# Reviewing a minibinder against an alpha/beta hydrolase fold-5 protein

A tryptophan near the target's C-terminus marks this binding site, which is built largely from loops and carries several acidic side chains. The target is an alpha/beta hydrolase fold-5 domain-containing protein, and the binder is a helical miniprotein of 64 residues.

Target sequence: MGRTARHHPKEHPVAESSTFEPDGRAVDYVDEGEGPVGLVLIHGIGRTGEALGVIAHYLAEEAGFRVVQIGADAVDDVIAVMDHLGLEDAWIGGHGSGGTLARHVVAEHHERSNGLLLLGVEDEDIALAPALPVLIIQGSDDDVTPPANGDRLQATAPERASVKTLAGADHHFPVTHPIETAYIIEEYLDWD

Starting binder: MEKQIRRLRAILAARSLDGVRNFLAQARRYYGDEGFEEFVREFVASLDPEEQELFLEFYEILQQ

Backbone model:
């Protein structure tokens, strides 16, 4: 009866997916690490671990962050997972369309956000939420979310938005350049 | 600490009460209670008088 071994293998390199059902809809997430700096990485529904898994694992295991990958297409689902996990505030980010959802999360829930992380910026007419730092990472050869999008977005808030462009990388840079991407994120978020 | 001071100063300059609240909460989680107090002292010391007045106004609100 009392076998309560919710004993996640914290030392294992493989992250385990979990499901949370706010209002009857399943929302998948992976929660890794126990650090004081939280980072939420939004990806497409059903795509856990595909683009962002190596980056998330590195940041949790090697950089000491708490990293939560969330498969979502709605702001309320991201917030519900954060509430479920007791994550009162975090850096909010994502790749391509996950980044676009991150922009909506920060704009609608500024009080839950430490900053914004965009891996490839979509061409969307969304005002950048005020005050908070923004990191944009992009590939010079990305023809899905071209670097001009990120450059244009940075130009709206040059004092607090940073762009890092990976020479020769395309839209799949989180998969092809995961360690370089993780290093840029680590350096930007690091409190040391 | 210099990077974090610059970021909080920018958030303060934008007059974001929520931004200051979240930043201070993260600073306390990272540094612990004693380190947080030291961080706040260093931050205040880095500000000019007008910035100090604004920060203390926000800080008083956030203590309630």
């Amino acid at each position: 009866m009392g076998r309560t071994a919710r004993h996640h293998p914290k030392e294992h390199p493989v992250a385990e997916s979990s499901t949370f059902e706010p209002d009857g809809r399943a929302v998948d997430y992976v929660d890794e690490g126990e650090g004081p700096v939280g980072l939420v990485l939004i990806h497409g529904i059903g795509r856990t671990g595909e683009a962002l898994g190596v980056i998330a694992h590195y940041l949790a295991e090697e950089a000491g962050f708490r990293v939560v990958q969330i498969g979502a297409d709605a702001v309320d689902d991201v917030i519900a997972v954060m509430d479920h996990l007791g994550l009162e505030d975090a850096w909010i980010g994502g790749h391509g369309s996950g980044g676009t959802l991150a922009r909506h999360v920060v704009a609608e829930h500024h009080e839950r956000s430490n900053g914004l992380l965009l891996l490839g910026v979509e061409d969307e007419d969304i005002a950048l939420a005020p005050a908070l730092p923004v990191l944009i990472i992009q590939g010079s050869d990305d023809d899905v979310t071209p670097p001009a999008n990120g450059d244009r977005l940075q130009a709206t808030a040059p004092e607090r938005a940073s762009v890092k462009t990976l020479a020769g990388a395309d839209h799949h840079f989180p998969v092809t350049h995961p360690i370089e991407t993780a290093y840029i994120i680590e350096e930007y978020l690091d409190w040391d | 600490m210099e990077k974090q001071i610059r970021r909080l100063r920018a958030i303060l300059a934008a007059r974001s009460l929520d931004g200051v609240r979240n930043f201070l909460a993260q600073a306390r989680r990272y540094y612990g209670d004693e380190g947080f107090e030291e961080f706040v002292r260093e931050f205040v010391a880095s500000l000019d008088p007008e910035e100090q007045e604004l920060f203390l106004e926000f800080y008083e609100i956030l203590q309630q």

Every structure and binding outcome here comes from computation, not experiment.

At the start, the binder's first helix runs past target residues Ala131 and Glu187 to Trp191. Its second helix meets Trp191, Pro36, Asp89 and the stretch from Glu111 to Asn114. Each mutant is built on and compared with the reference, the best design so far, initially the starting binder. Changes always belong to the binder, and the partners they touch belong to the target.

## 1. R7Y and S16L

Arg7, in helix 1, lies against target Tyr188 and hydrogen-bonds to its backbone, while the loop residue Ser16 grazes His110 and Ala131. Predicted affinity for this mutant goes down sharply. Tyr7 rests on Pro133 and Tyr188, and Leu16 on Pro130. Tyr7 bonds to Tyr188, but no longer through its backbone, which may contribute to the loss.

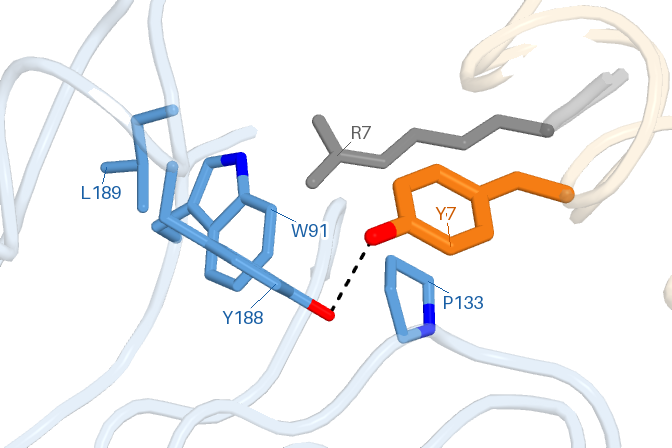
R7Y beside target Trp91, Pro133 and Tyr188, with the old side chain gray, the new one orange and target residues blue. Here and below, any dashes link polar atoms that lie close in one sampled model; the text goes by what most predictions agree on, which may be fewer bonds.

## 2. R7M and A27F

Arg7 holds the Tyr188 backbone, and Ala27, in helix 2, sits against Trp191. After these changes, the binder is expected to grip the target far more loosely than the reference does. No reliable bound arrangement emerges. Methionine cannot donate arginine's hydrogen bond and phenylalanine may crowd Trp191, so either could be responsible.

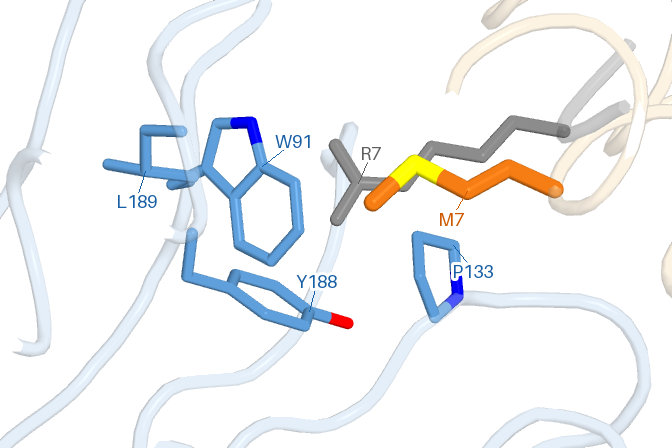
R7M with target Trp91, Pro133, Tyr188 and Leu189.

## 3. R7H and I11Q

Arg7 engages Tyr188, while Ile11, a turn further along, only brushes Ala131 and Leu132. Modelled recognition of the target is poorer than in the reference. His7 touches Pro133 and Tyr188 without the backbone bond, and binder Lys3 loses its bonds to Tyr188 and Asp190. New contacts, including a bond from Gln11 to the Ala131 backbone, may partly compensate.

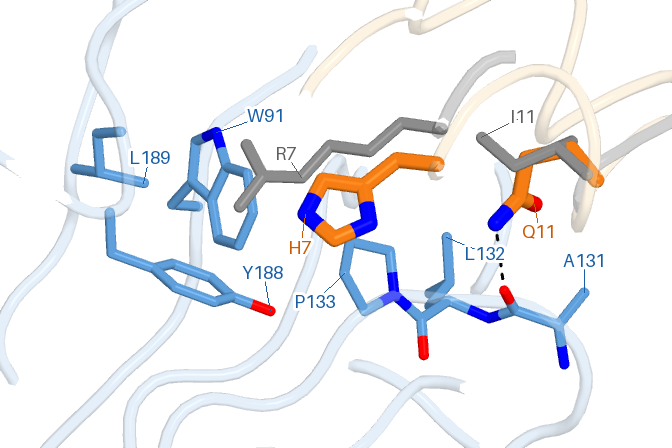
R7H and I11Q with target Ala131, Leu132, Pro133 and Tyr188.

## 4. R7K and Q26R

Arg7 bonds to the Tyr188 backbone, and Gln26, in helix 2, hydrogen-bonds to Asn114 and Trp191 while leaning on the latter. The computed complex is much looser than with the reference, and its geometry is uncertain. Lysine keeps the charge but lacks arginine's flat guanidinium group, while Arg26 may be too long for its space.

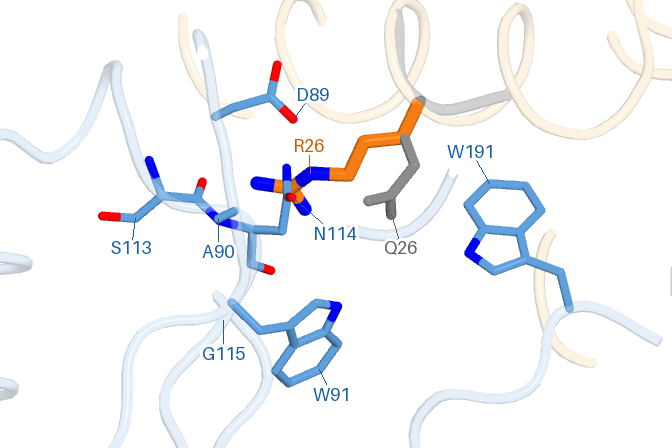
Q26R laid onto the reference pose, near target Trp91, Asn114 and Trp191.

## 5. K3Q and R29F

Lys3, in helix 1, bonds to the backbone of Glu187, Tyr188 and Asp190. Arg29, in helix 2, bonds to the Pro36 backbone and forms a salt bridge with Asp89. The mutant's predicted affinity falls steeply, leaving no dependable contacts to inspect. Both changes remove positive charge, which probably suits this acidic surface.

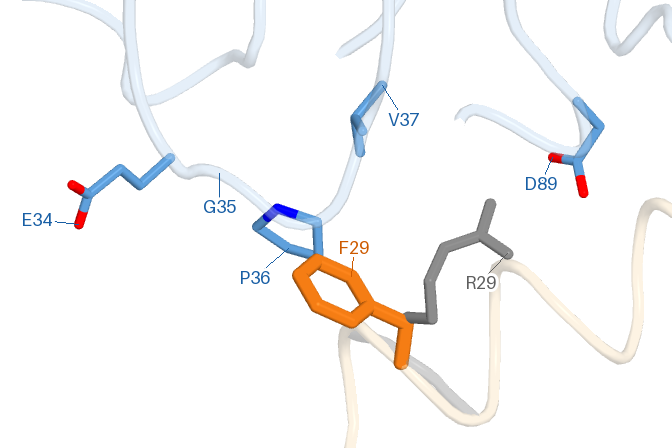
R29F laid onto the reference pose, near target Pro36, Val37 and Asp89.

## 6. F23Q and Y31I

Phe23 and Tyr31, both in helix 2, rest against Trp191. Predicted affinity goes down. Ile31 still touches the tryptophan, but Gln23 bonds to the Asn114 backbone instead, and binder Gln26 also loses its packing against Trp191. New bonds from Gln4 and Tyr30 to the Trp191 backbone apparently cannot replace the nonpolar cover.

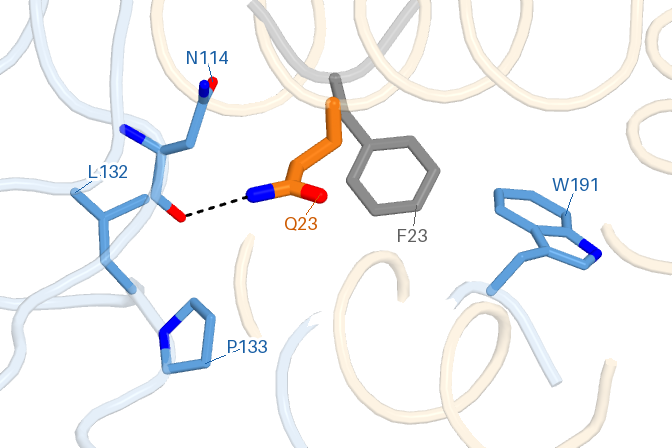
F23Q with target Asn114, Leu132, Pro133 and Trp191.

## 7. R7F and F23V

Arg7 contacts Tyr188, and Phe23 contacts Trp191. With both replaced, the binder is predicted to hold on far more weakly than the reference. Phe7 settles against Trp91, Pro133 and Tyr188 but offers no hydrogen bond, and Val23 hardly reaches Trp191. Both deficits plausibly matter, despite contacts gained by binder Met1, Lys3 and Phe39.

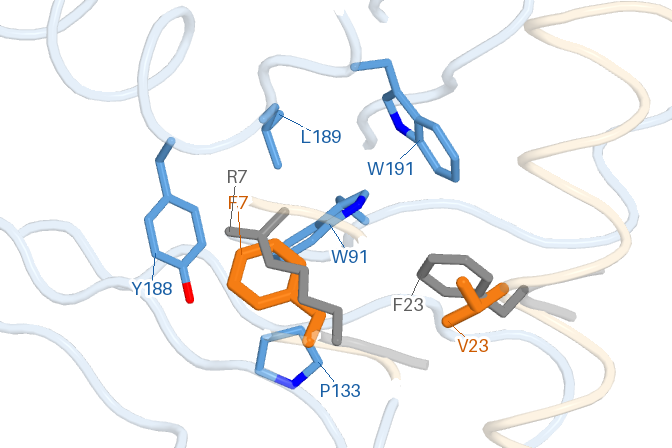
R7F and F23V with target Trp91, Pro133, Tyr188 and Trp191.

## 8. R29H

Arg29 links the Pro36 backbone and the Asp89 carboxylate. In this mutant, computed recognition is far poorer than in the reference, and the binder cannot be placed with confidence. This lone change shows that position 29 matters. Histidine, shorter and mostly neutral, probably cannot serve both partners.

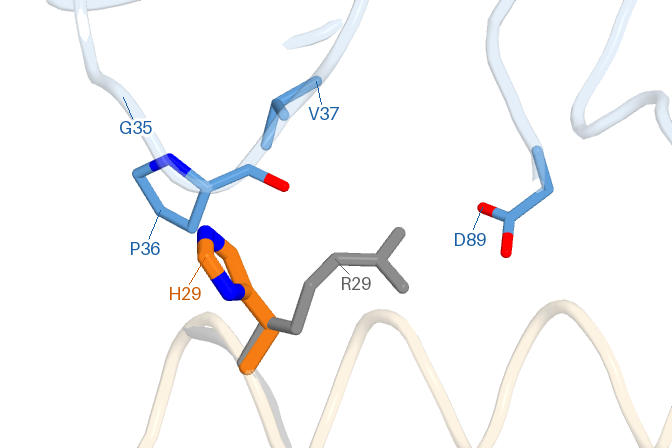
R29H laid onto the reference pose, near target Pro36, Val37 and Asp89.

## 9. Q4L and R7I

Gln4, in helix 1, bonds to the Asp190 backbone and touches Trp191, while Arg7 bonds to the Tyr188 backbone. The modelled complex is far looser than with the reference. Its structure is unreliable, but neither new side chain can form hydrogen bonds, which may leave helix 1 unanchored.

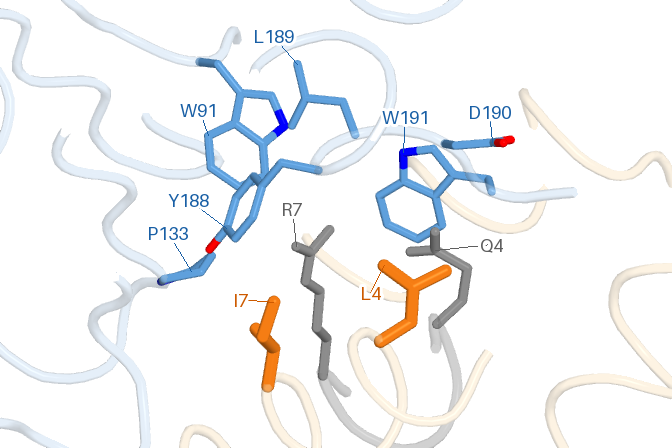
R7I and Q4L with target Tyr188, Asp190 and Trp191.

## 10. R7I

Here Arg7, the partner of Tyr188, changes alone. Expected affinity decreases greatly, and no trustworthy placement results. R7I is therefore damaging even without Q4L. A short, branched hydrocarbon presumably lacks both the reach and the hydrogen-bond donors needed at this backbone.

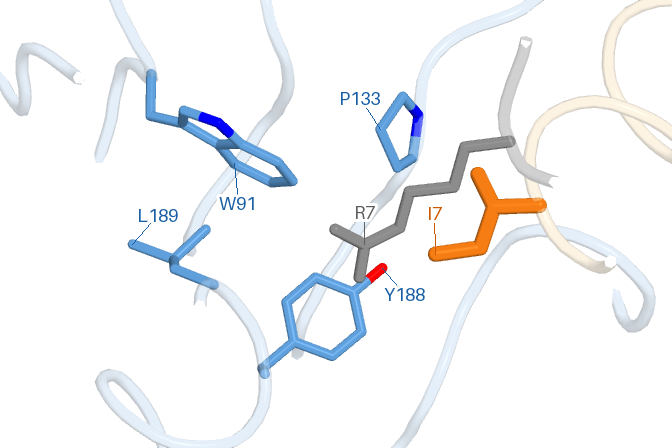
R7I with target Trp91, Pro133, Tyr188 and Leu189.

## 11. S16D

Ser16, in the loop between helices 1 and 2, makes only glancing contact with His110 and Ala131. Predicted affinity goes up. Asp16 sits against both and hydrogen-bonds to His110, suggesting that its carboxylate spans a gap that serine cannot. This mutant becomes the reference.

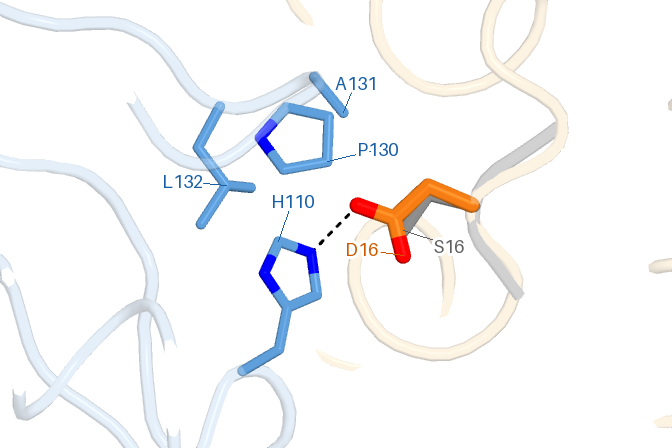
S16D with target His110, Pro130, Ala131 and Leu132.

## 12. A27E and Y30F

Ala27 touches Trp191, and Tyr30, also in helix 2, lies against Pro36 and Trp191. After these changes, the binder's modelled hold is much looser than the reference's, with no clear docking geometry. A larger, charged side chain against the tryptophan is a plausible cause, though the missing tyrosine hydroxyl could also matter.

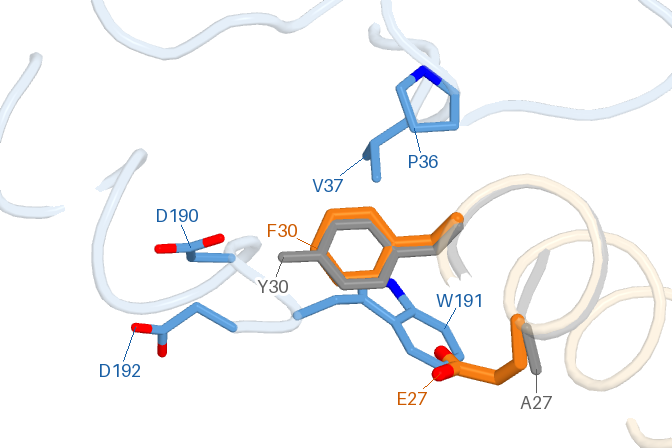
Y30F and A27E laid onto the reference pose, near target Pro36, Trp191 and Asp192.

## 13. I11E and F23M

In the current reference, Ile11 rests on Leu132 and Phe23 on Trp191. Predicted recognition is far poorer in the mutant. Met23 keeps the tryptophan contact, but Glu11 only skims Ala131, Leu132 and Pro133, and binder Ala14 loses Ala131. That nonpolar loop probably offers little to a carboxylate, although the changes are not tested apart.

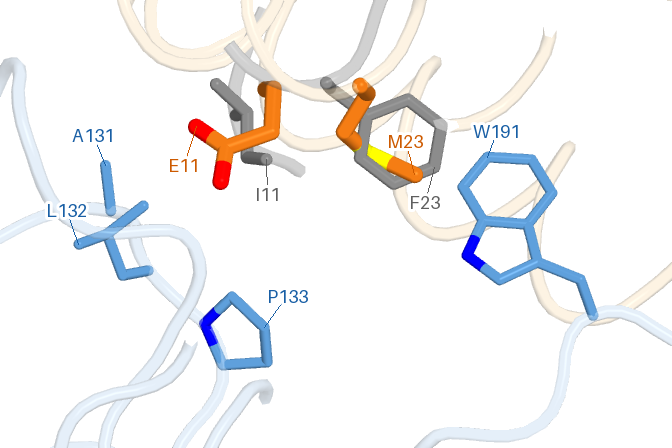
I11E and F23M with target Ala131, Leu132, Pro133 and Trp191.

## 14. A10M and A25R

Ala10, in helix 1, has no consistent partner, and Ala25, in helix 2, scarcely reaches Asp89. The complex is predicted to be tighter than with the reference. Met10 lies against Glu159 and Arg160, while Arg25 forms salt bridges with Glu88 and Asp89. Either longer side chain could help by widening the interface, and both carry forward.

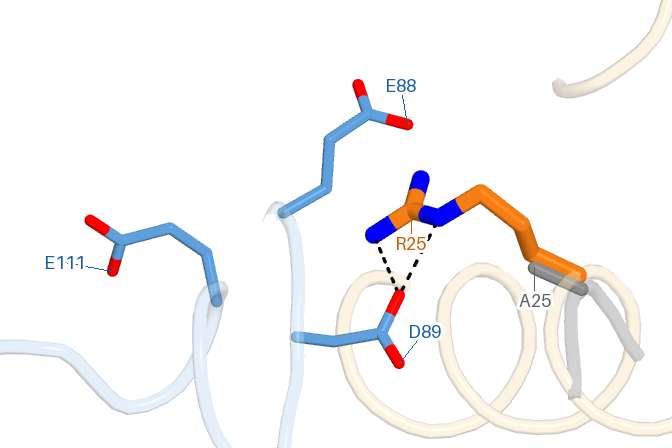
A25R with target Glu88, Asp89 and Glu111.

## 15. Q4H and N22L

Gln4 touches Trp191, while Asn22, in helix 2, meets Asp89 and bonds to the backbone of Glu111 and Ser113. The mutant's computed affinity drops heavily, and its bound position is unresolved. Leucine cannot reproduce asparagine's hydrogen bonds, a likely cost, but His4 may contribute too.

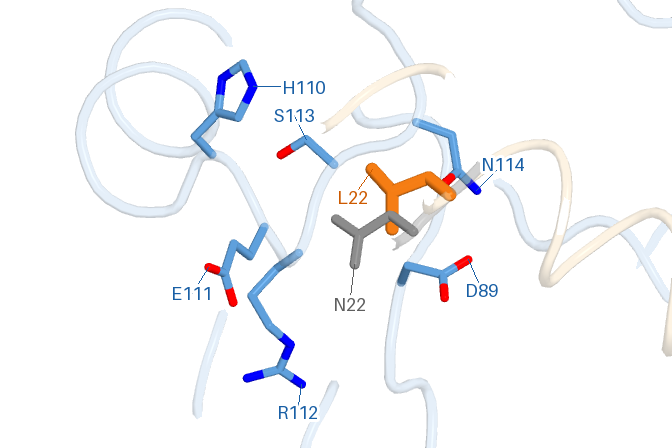
N22L with target Asp89, Glu111 and Ser113.

## 16. F23L and Q26E

Phe23 and Gln26 both lean on Trp191, and Gln26 also bonds to Asn114. Predicted affinity rises. Leu23 keeps the tryptophan contact, while Glu26 touches Val37 and Trp191 and hydrogen-bonds to Trp91. Binder Tyr31 gains a bond to the Trp191 backbone, and Phe39, in helix 3, now reaches that residue. The pair seems to improve the fit around the tryptophans, and both changes join the reference.

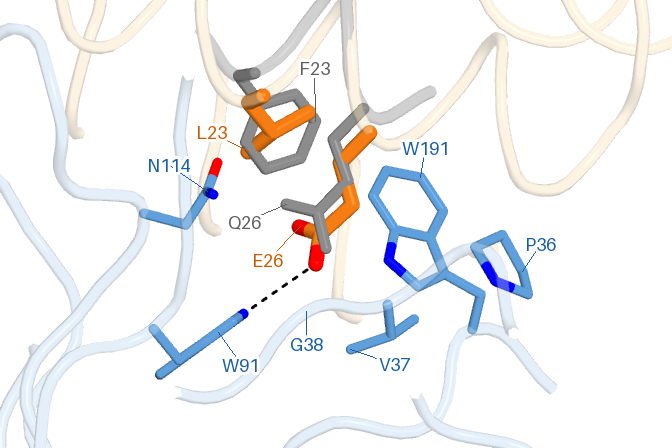
Q26E and F23L with target Val37, Trp91, Asn114 and Trp191.

## 17. R25H

Arg25 pairs with the charges of Glu88 and Asp89. After R25H, the binder is expected to hold on about as tightly as the reference, which stays in place. His25 merely grazes Asp89, and binder Tyr31 loses its bond to the Trp191 backbone. The salt bridges thus appear dispensable, hinting that Met10 supplies much of the gain in mutant 14.

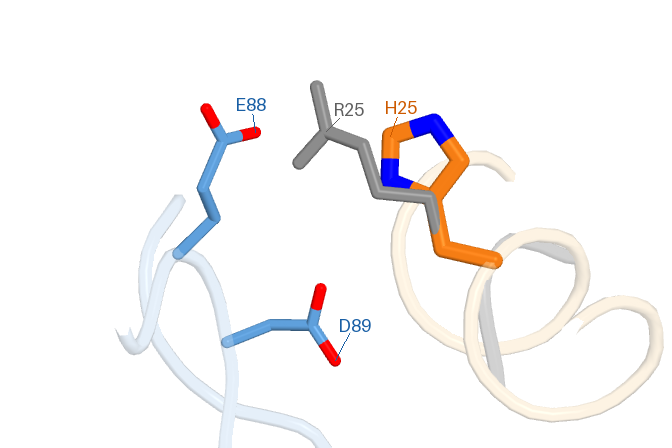
R25H with target Glu88 and Asp89.

## The resulting design

The best design comes from mutant 16 and carries A10M, S16D, F23L, A25R and Q26E. It is predicted to bind far better than the start, with a confidently modelled interface.

Final binder: MEKQIRRLRMILAARDLDGVRNLLREARRYYGDEGFEEFVREFVASLDPEEQELFLEFYEILQQ

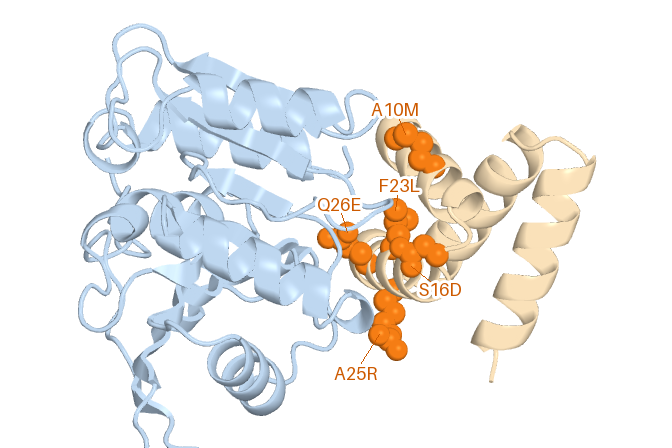
The final complex, with the target pale blue, the binder pale orange and side chains that differ from the start as orange spheres.

## What this target wants

The predictions favor hydrogen-bond donors aimed at the target's backbone. Single changes support arginine at binder position 7, facing Tyr188, and at position 29, facing Pro36 and Asp89. Lys3 and Asn22 make similar bonds and look worth keeping, although each is changed only alongside another residue.

They also favor close nonpolar cover for target Trp191, supplied by binder Leu23, Ala27, Tyr30, Tyr31 and Phe39, with Gln4 alongside. Glutamate at 26, paired with leucine at 23, adds a bond to target Trp91. Further out, aspartate at 16 suits target His110, and methionine at 10 probably helps against Glu159 and Arg160. Position 25 accepts arginine or histidine.

The clearest thing to avoid is replacing Arg7 or Arg29. More tentatively, the paired changes argue against glutamate at 11, bulk or charge at 27, arginine at 26, and a short or polar side chain at 23.